The target is a halobacterial output domain-containing protein from Haladaptatus, or possibly one domain of it: MTSGDQFEPSTKTVNSLAIVEAVANREGVPALQLQPPLYEAVDPDALDTLLTTERSVSQSPITIQFEYAGYRIIVDSDDEFRIE

The starting binder is a nanobody: QVQLQESGGGLVQAGGSLRLSCAASGSISESGRMGWYRQAPGKQREFVAISLGKMMIYAGSVKGRFTISRDNAKNTVYLQMNSLEPEDTAVYYCNVLQDGVDYWGQGTQVTVSA

The predicted pose of the binder on its target:
Amino acid sequence: MTSGDQFEPSTKTVNSLAIVEAVANREGVPALQLQPPLYEAVDPDALDTLLTTERSVSQSPITIQFEYAGYRIIVDSDDEFRIE
Amino acid sequence: QVQLQESGGGLVQAGGSLRLSCAASGSISESGRMGWYRQAPGKQREFVAISLGKMMIYAGSVKGRFTISRDNAKNTVYLQMNSLEPEDTAVYYCNVLQDGVDYWGQGTQVTVSA
Repeated sequence: MTSGDQFEPSTKTVNSLAIVEAVANREGVPALQLQPPLYEAVDPDALDTLLTTERSVSQSPITIQFEYAGYRIIVDSDDEFRIE
Repeated sequence: QVQLQESGGGLVQAGGSLRLSCAASGSISESGRMGWYRQAPGKQREFVAISLGKMMIYAGSVKGRFTISRDNAKNTVYLQMNSLEPEDTAVYYCNVLQDGVDYWGQGTQVTVSA
């Protein structure tokens, strides 16, 4: 199960795929049919790199925000994201 | 070469708001990185917020209180600072990363009194 929800800490990381799956679930569509594609909002590789770097560095936490598919996506340093 | 001019700093009571502006001279890529750092006396310069494409990235300490925004037509980046705390007191620096080169402004003082 690698949908967009976190259940256990430490073993699941937020990434661009998880975000797309969570938004698709809210839209009631399969992820492959979700429009618009994520790359029209943000660079998915850049997002995944930022998320990987944040978790690998013992620095102050960061928050990432962007708009996607009519939602505001907020990613916190605690391996969680919110869709508002 | 890019030159950066910050404005909007000043003295404000705790709980107050300020809006910082940074205007860039020269050509800035719309996909380039613009942002804000700050330095309190005796401390290292620290990250506050950056705009990278359509992503806005914030330090955890300013989450929910500060909002970065960007006007590419005016080559200007803004930092809206709400719910200011004395710990936000610092010189705030505008930063642009373009073509592998960091450009820095001269800084604008923000002082938050208790």

Residues are numbered sequentially along each chain, with no antibody scheme. Every structure and effect described here comes from computational prediction, not measurement.

The site pairs a strand edge with a hydrophobic patch. Binder M56, Y58 and G60 form backbone hydrogen bonds with target Q65, T63 and P61. In the binder's CDR2 loop, M55 nestles among target V42, A46, L47, L50, I64 and F66, while binder I57 lies against target L50, I62 and I64.

For the opening round, M56->L/Y58->M, predicted binding is steady. Both positions keep their hydrogen bonds to target Q65 and T63, which use backbone atoms and so can survive a change of side chain. Binder K63 loses contact with target T63 at no evident cost. The starting sequence remains the working design.

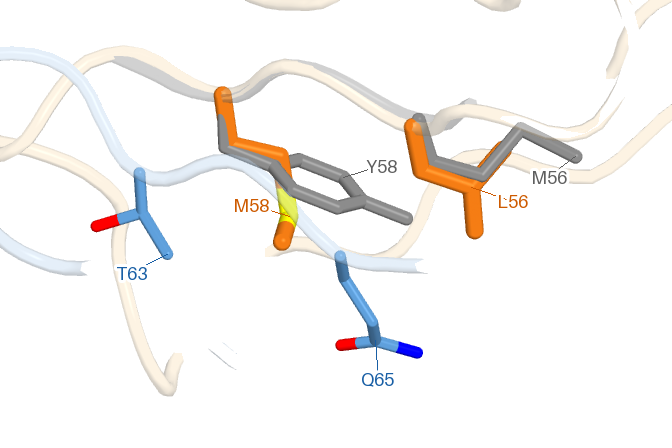
M56->L and Y58->M beside target Q65 and T63, with old side chains gray, new ones orange and target residues blue. Throughout, dashed lines are the polar contacts of just the one model drawn; the text counts only contacts that most of the models share.

With L52->W/M56->L/I57->V/Y58->M, the binder is predicted to hold the target more firmly. Binder L52 only grazes target L50, whereas the broad tryptophan ring rests on both A46 and L50 of the target helix. The shorter valine gives up target L50 but keeps I62 and I64, and binder framework residue F47 gains target V57 and S58. The substitutions at 56 and 58 are neutral as a pair, which points toward 52 or 57. All four enter the working design.

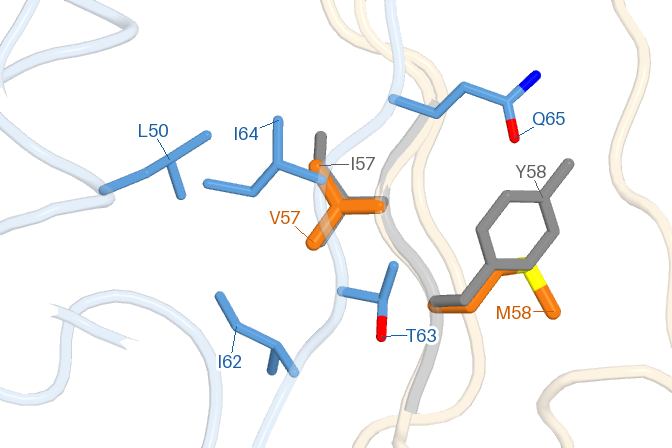
I57->V and Y58->M with target L50, I62, T63, I64 and Q65.

If R33->P/L56->E is tested, it should come out behind the working design. Proline removes a faint CDR1 contact with target V57, and binder F47 loses target S58. Glutamate keeps the backbone bond to target Q65, though it adds charge and suits a strand less well than leucine. Either substitution could be responsible.

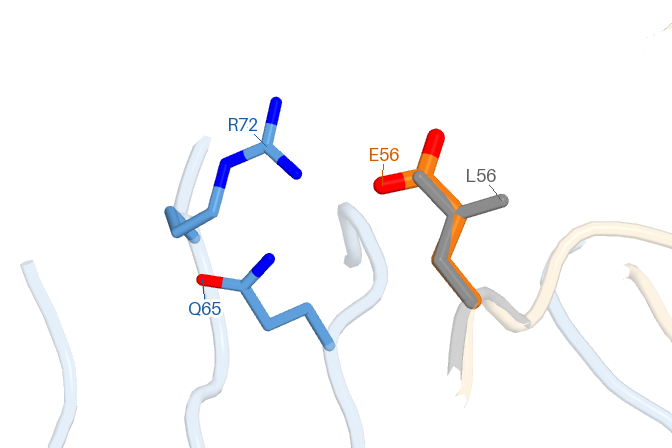
L56->E with target Q65 and R72.

M55->D/V57->S is worth a look, because it severely impairs predicted binding. No reliable bound arrangement emerges. Both original side chains sit on the target's hydrophobic patch, where burying a charged aspartate and a small polar serine would probably be costly.

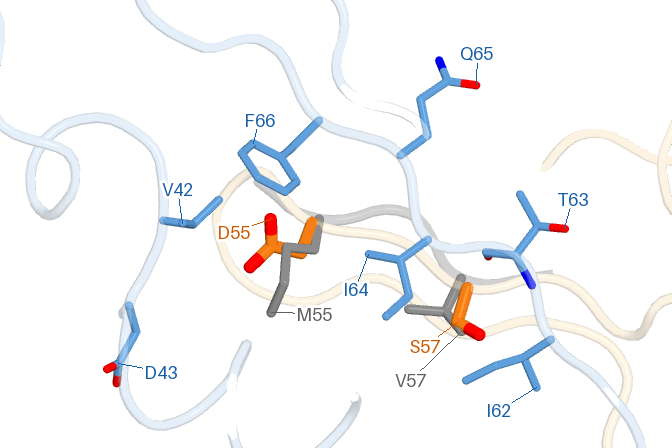
M55->D/V57->S laid onto the earlier design's pose, near target V42, D43, I62, I64 and F66.

Looking at K54->Y/V57->I, the computed verdict is unfavorable. Tyrosine stays against target A41 but lacks the lysine's hydrogen bond to the backbone of target E40. Isoleucine regains target L50, so an added hydrophobic contact does not guarantee a better design.

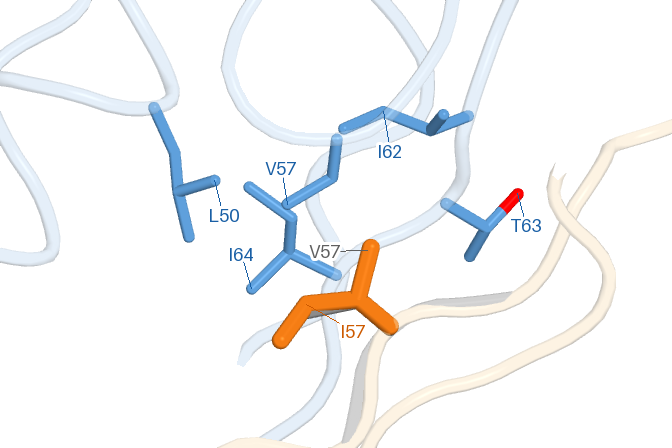
V57->I among target L50, V57, I62, T63 and I64.

Due to R33->K/I50->F/K54->L/L56->M, the modelled interaction is undermined. Binder F50 reaches target L50, and position 56 keeps its backbone bond. However, L54 retains only target A41 without the E40 bond, K33 has no lasting contact, and binder K63 slips off target T63. The loss cannot be assigned to one substitution.

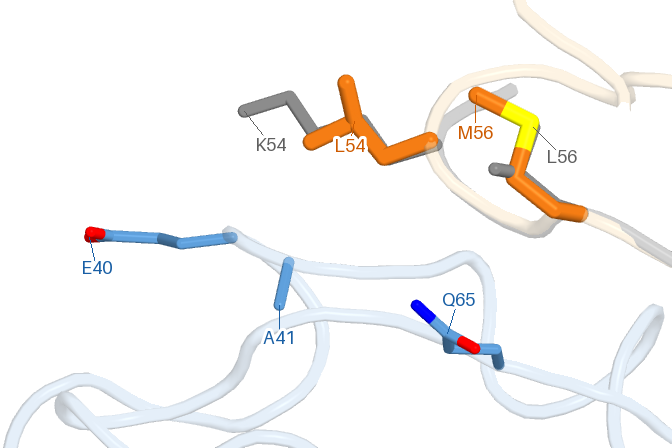
K54->L and L56->M with target E40, A41 and Q65.

For W52->L/M58->Y, predicted binding is about level, and the working design stays. Leucine merely brushes target A46 and L50, while tyrosine keeps the bond to target T63 and adds contact with Q65. These effects may cancel, or the tryptophan may matter less than binder V57 in the earlier gain.

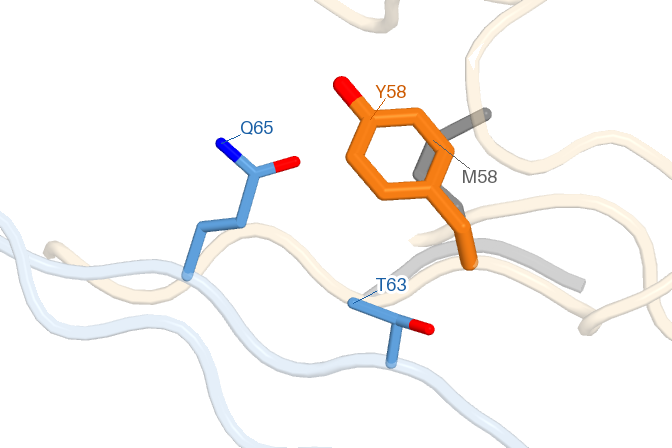
M58->Y beside target T63 and Q65.

With K54->E/V57->I, the binder is expected to hold less firmly. Glutamate touches target A41, loses the E40 bond and brings negative charge near that acidic residue. Isoleucine again reaches target L50. Both returns to isoleucine fare worse, hinting that valine fits better, but both also alter position 54.

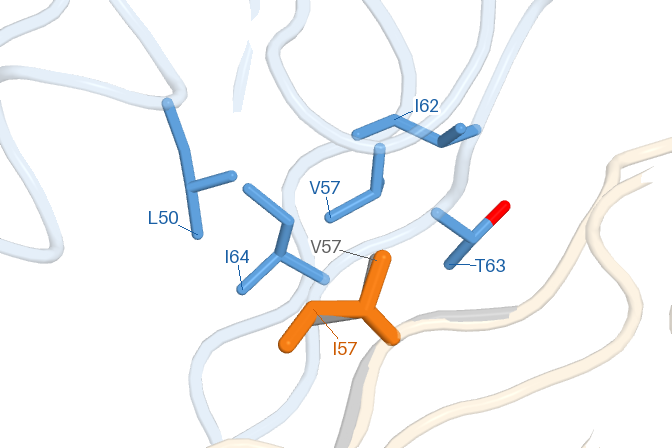
V57->I with target L50, V57, I62, T63 and I64.

If I50->F/V57->W is tested, it should fall far behind the working design. The binder can no longer be placed with confidence. Its I50 only skims target V57, but its own V57 sits directly on target I62 and I64, where tryptophan may be too bulky to let the strands pair.

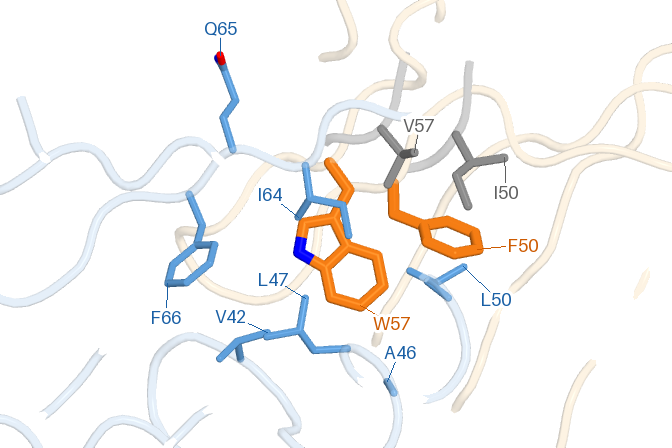
I50->F/V57->W near target V42, A46, L47, L50, I64 and F66.

K54->P/M58->H deserves a look, because it improves predicted binding. Proline trades target E40 and A41 for V42 in the hydrophobic patch, so the lysine's hydrogen bond is dispensable. Histidine keeps the backbone bond to target T63. Proline may favor a helpful loop turn, though its effect is not isolated. Both substitutions join the working design.

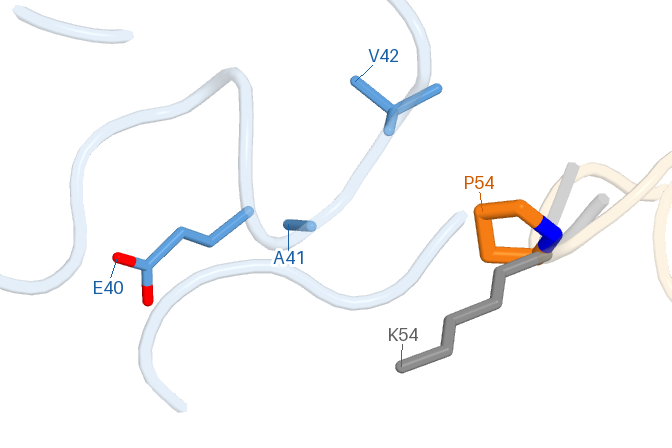
K54->P beside target E40, A41 and V42.

Looking at L56->S/H58->L, the predicted verdict is unfavorable. The backbone bonds to target Q65 and T63 both persist, so the contacts do not explain the drop. Side chains along this strand apparently still matter.

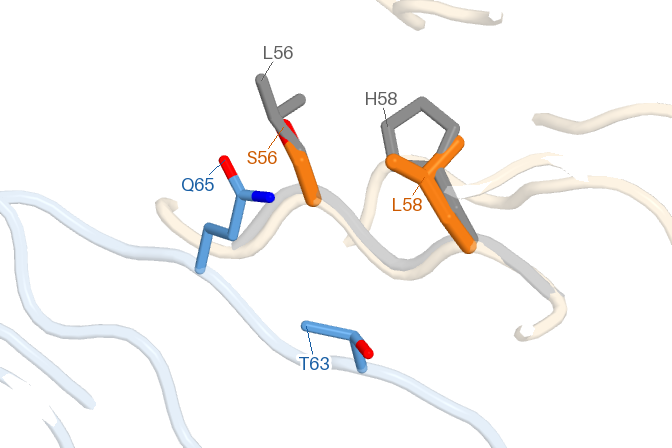
L56->S/H58->L with target T63 and Q65.

Due to P54->G/A59->L, the modelled interaction is reinforced, and both substitutions carry forward. Glycine touches target A41, V42, Q65 and F66 only lightly, but neighboring binder G53 gains a backbone hydrogen bond with target D43. Glycine's flexibility plausibly lets the loop settle into that bond. Leucine may also contribute, extending alanine's faint contact with target P61 to S58 and S60.

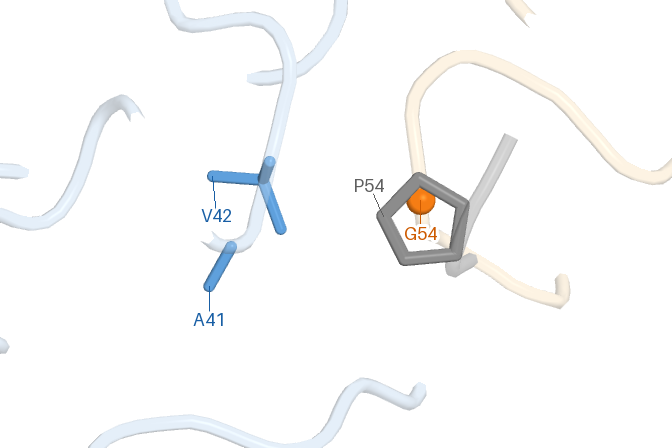
P54->G beside target A41 and V42.

For G54->T/L56->P/V57->R/L59->V, predicted binding is far lower, with no trustworthy complex to inspect. Proline lacks the amide hydrogen that strand pairing with target Q65 may need, and arginine brings bulk and charge to target I62 and I64. Threonine could also restrict the turn.

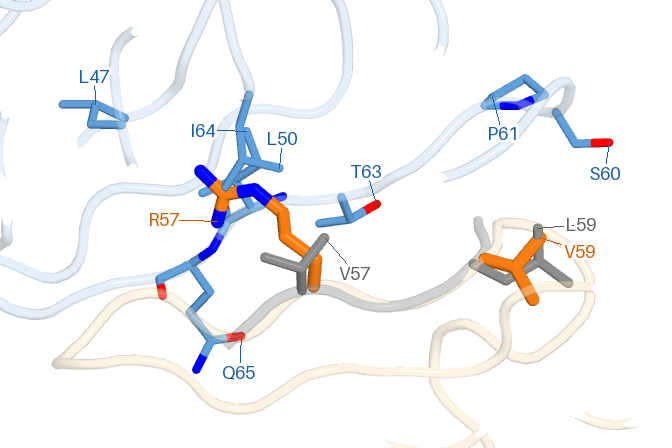
V57->R and L59->V laid onto the earlier design's pose, near target L47, L50, S60, P61 and I64.

With R33->L/L56->I/V57->L/L59->F, the binder is predicted to hold far less firmly, and its placement becomes uncertain. Positions 33 and 59 start with only glancing contacts. Leucine at 57 may fit target I62 and I64 less well than compact valine, but four simultaneous substitutions leave the cause open.

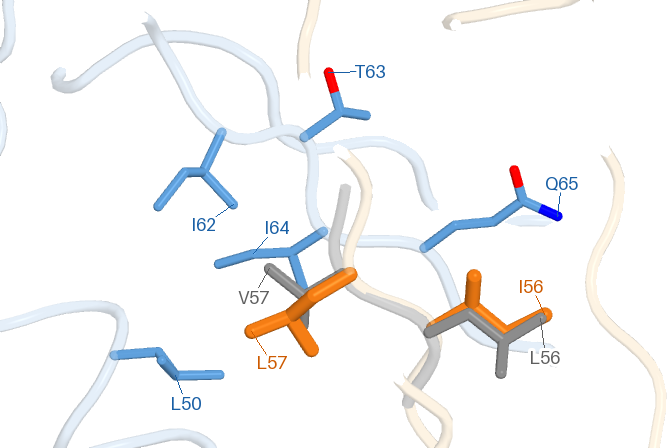
L56->I and V57->L with target L50, I62, T63, I64 and Q65.

If G54->R/M55->F is tested, it should trail the working design by a wide margin. Arginine leans on target V42, and binder V57 gains target L50. However, phenylalanine misses target I64, which methionine reaches, and binder G53 loses its bond to target D43. A rigid ring in the pocket, the loss of glycine, or both may displace the loop.

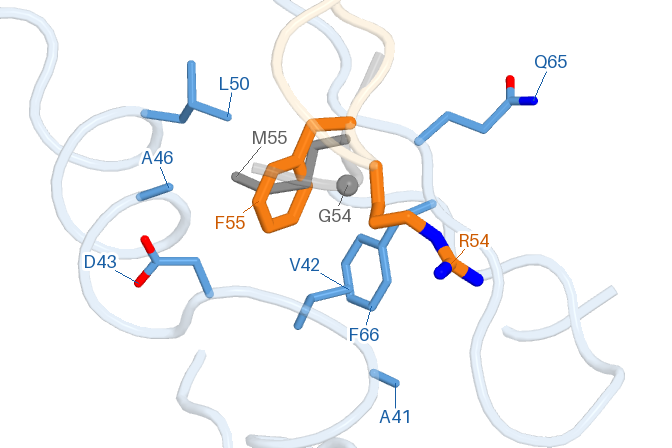
G54->R/M55->F among target A41, V42, D43, A46, L50 and F66.

G53->P/L59->G merits a look, because it sharply impairs predicted binding. No dependable pose remains. Proline constrains the backbone and cannot donate a hydrogen bond, which likely disrupts the pairing with target D43. Glycine at 59 removes the side chain that brushes target S58, S60 and P61.

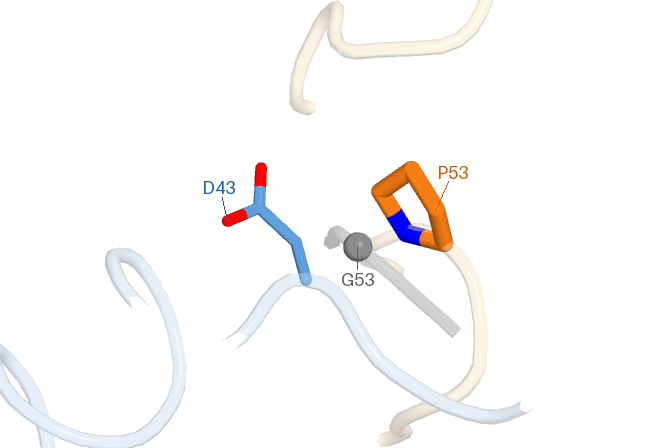
G53->P laid onto the earlier design's pose, beside target D43.

The best design carries L52->W/K54->G/M56->L/I57->V/Y58->H/A59->L and is predicted to bind far better than the start, with a confidently modelled interface: QVQLQESGGGLVQAGGSLRLSCAASGSISESGRMGWYRQAPGKQREFVAISWGGMLVHLGSVKGRFTISRDNAKNTVYLQMNSLEPEDTAVYYCNVLQDGVDYWGQGTQVTVSA

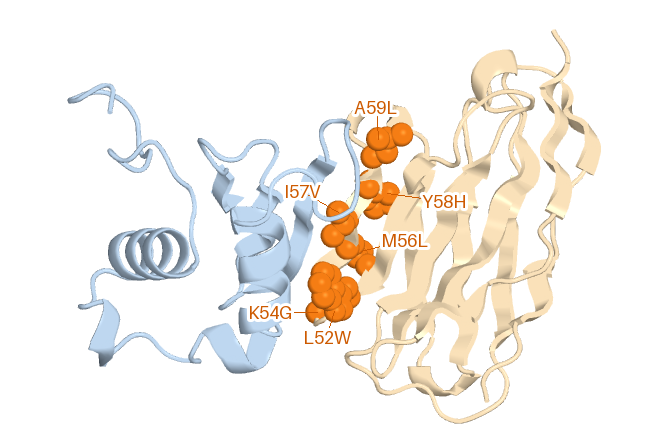
The final complex, with the target pale blue, the binder pale orange and side chains that differ from the start as orange spheres.

Against this target, the predictions favor backbone pairing around a closely fitted hydrophobic center. Binder G53, L56, H58 and G60 bond to the backbone of target D43, Q65, T63 and P61. A flexible methionine at binder position 55 fills the pocket between helix and strand, and a small valine at 57 covers target I62 and I64. Aromatic binder residues F47 and W52 flank that center, although the tryptophan appears replaceable.

The predictions also favor glycines at binder positions 53 and 54, alongside leucine at 59. Positions 56 and 58 allow some variety, with leucine or methionine at the first and tyrosine, methionine or histidine at the second. Judging from combined substitutions, the things to avoid are charge or a rigid ring at 55, polar or larger side chains at 57, and proline at 53 or 56, where the backbone itself meets the target.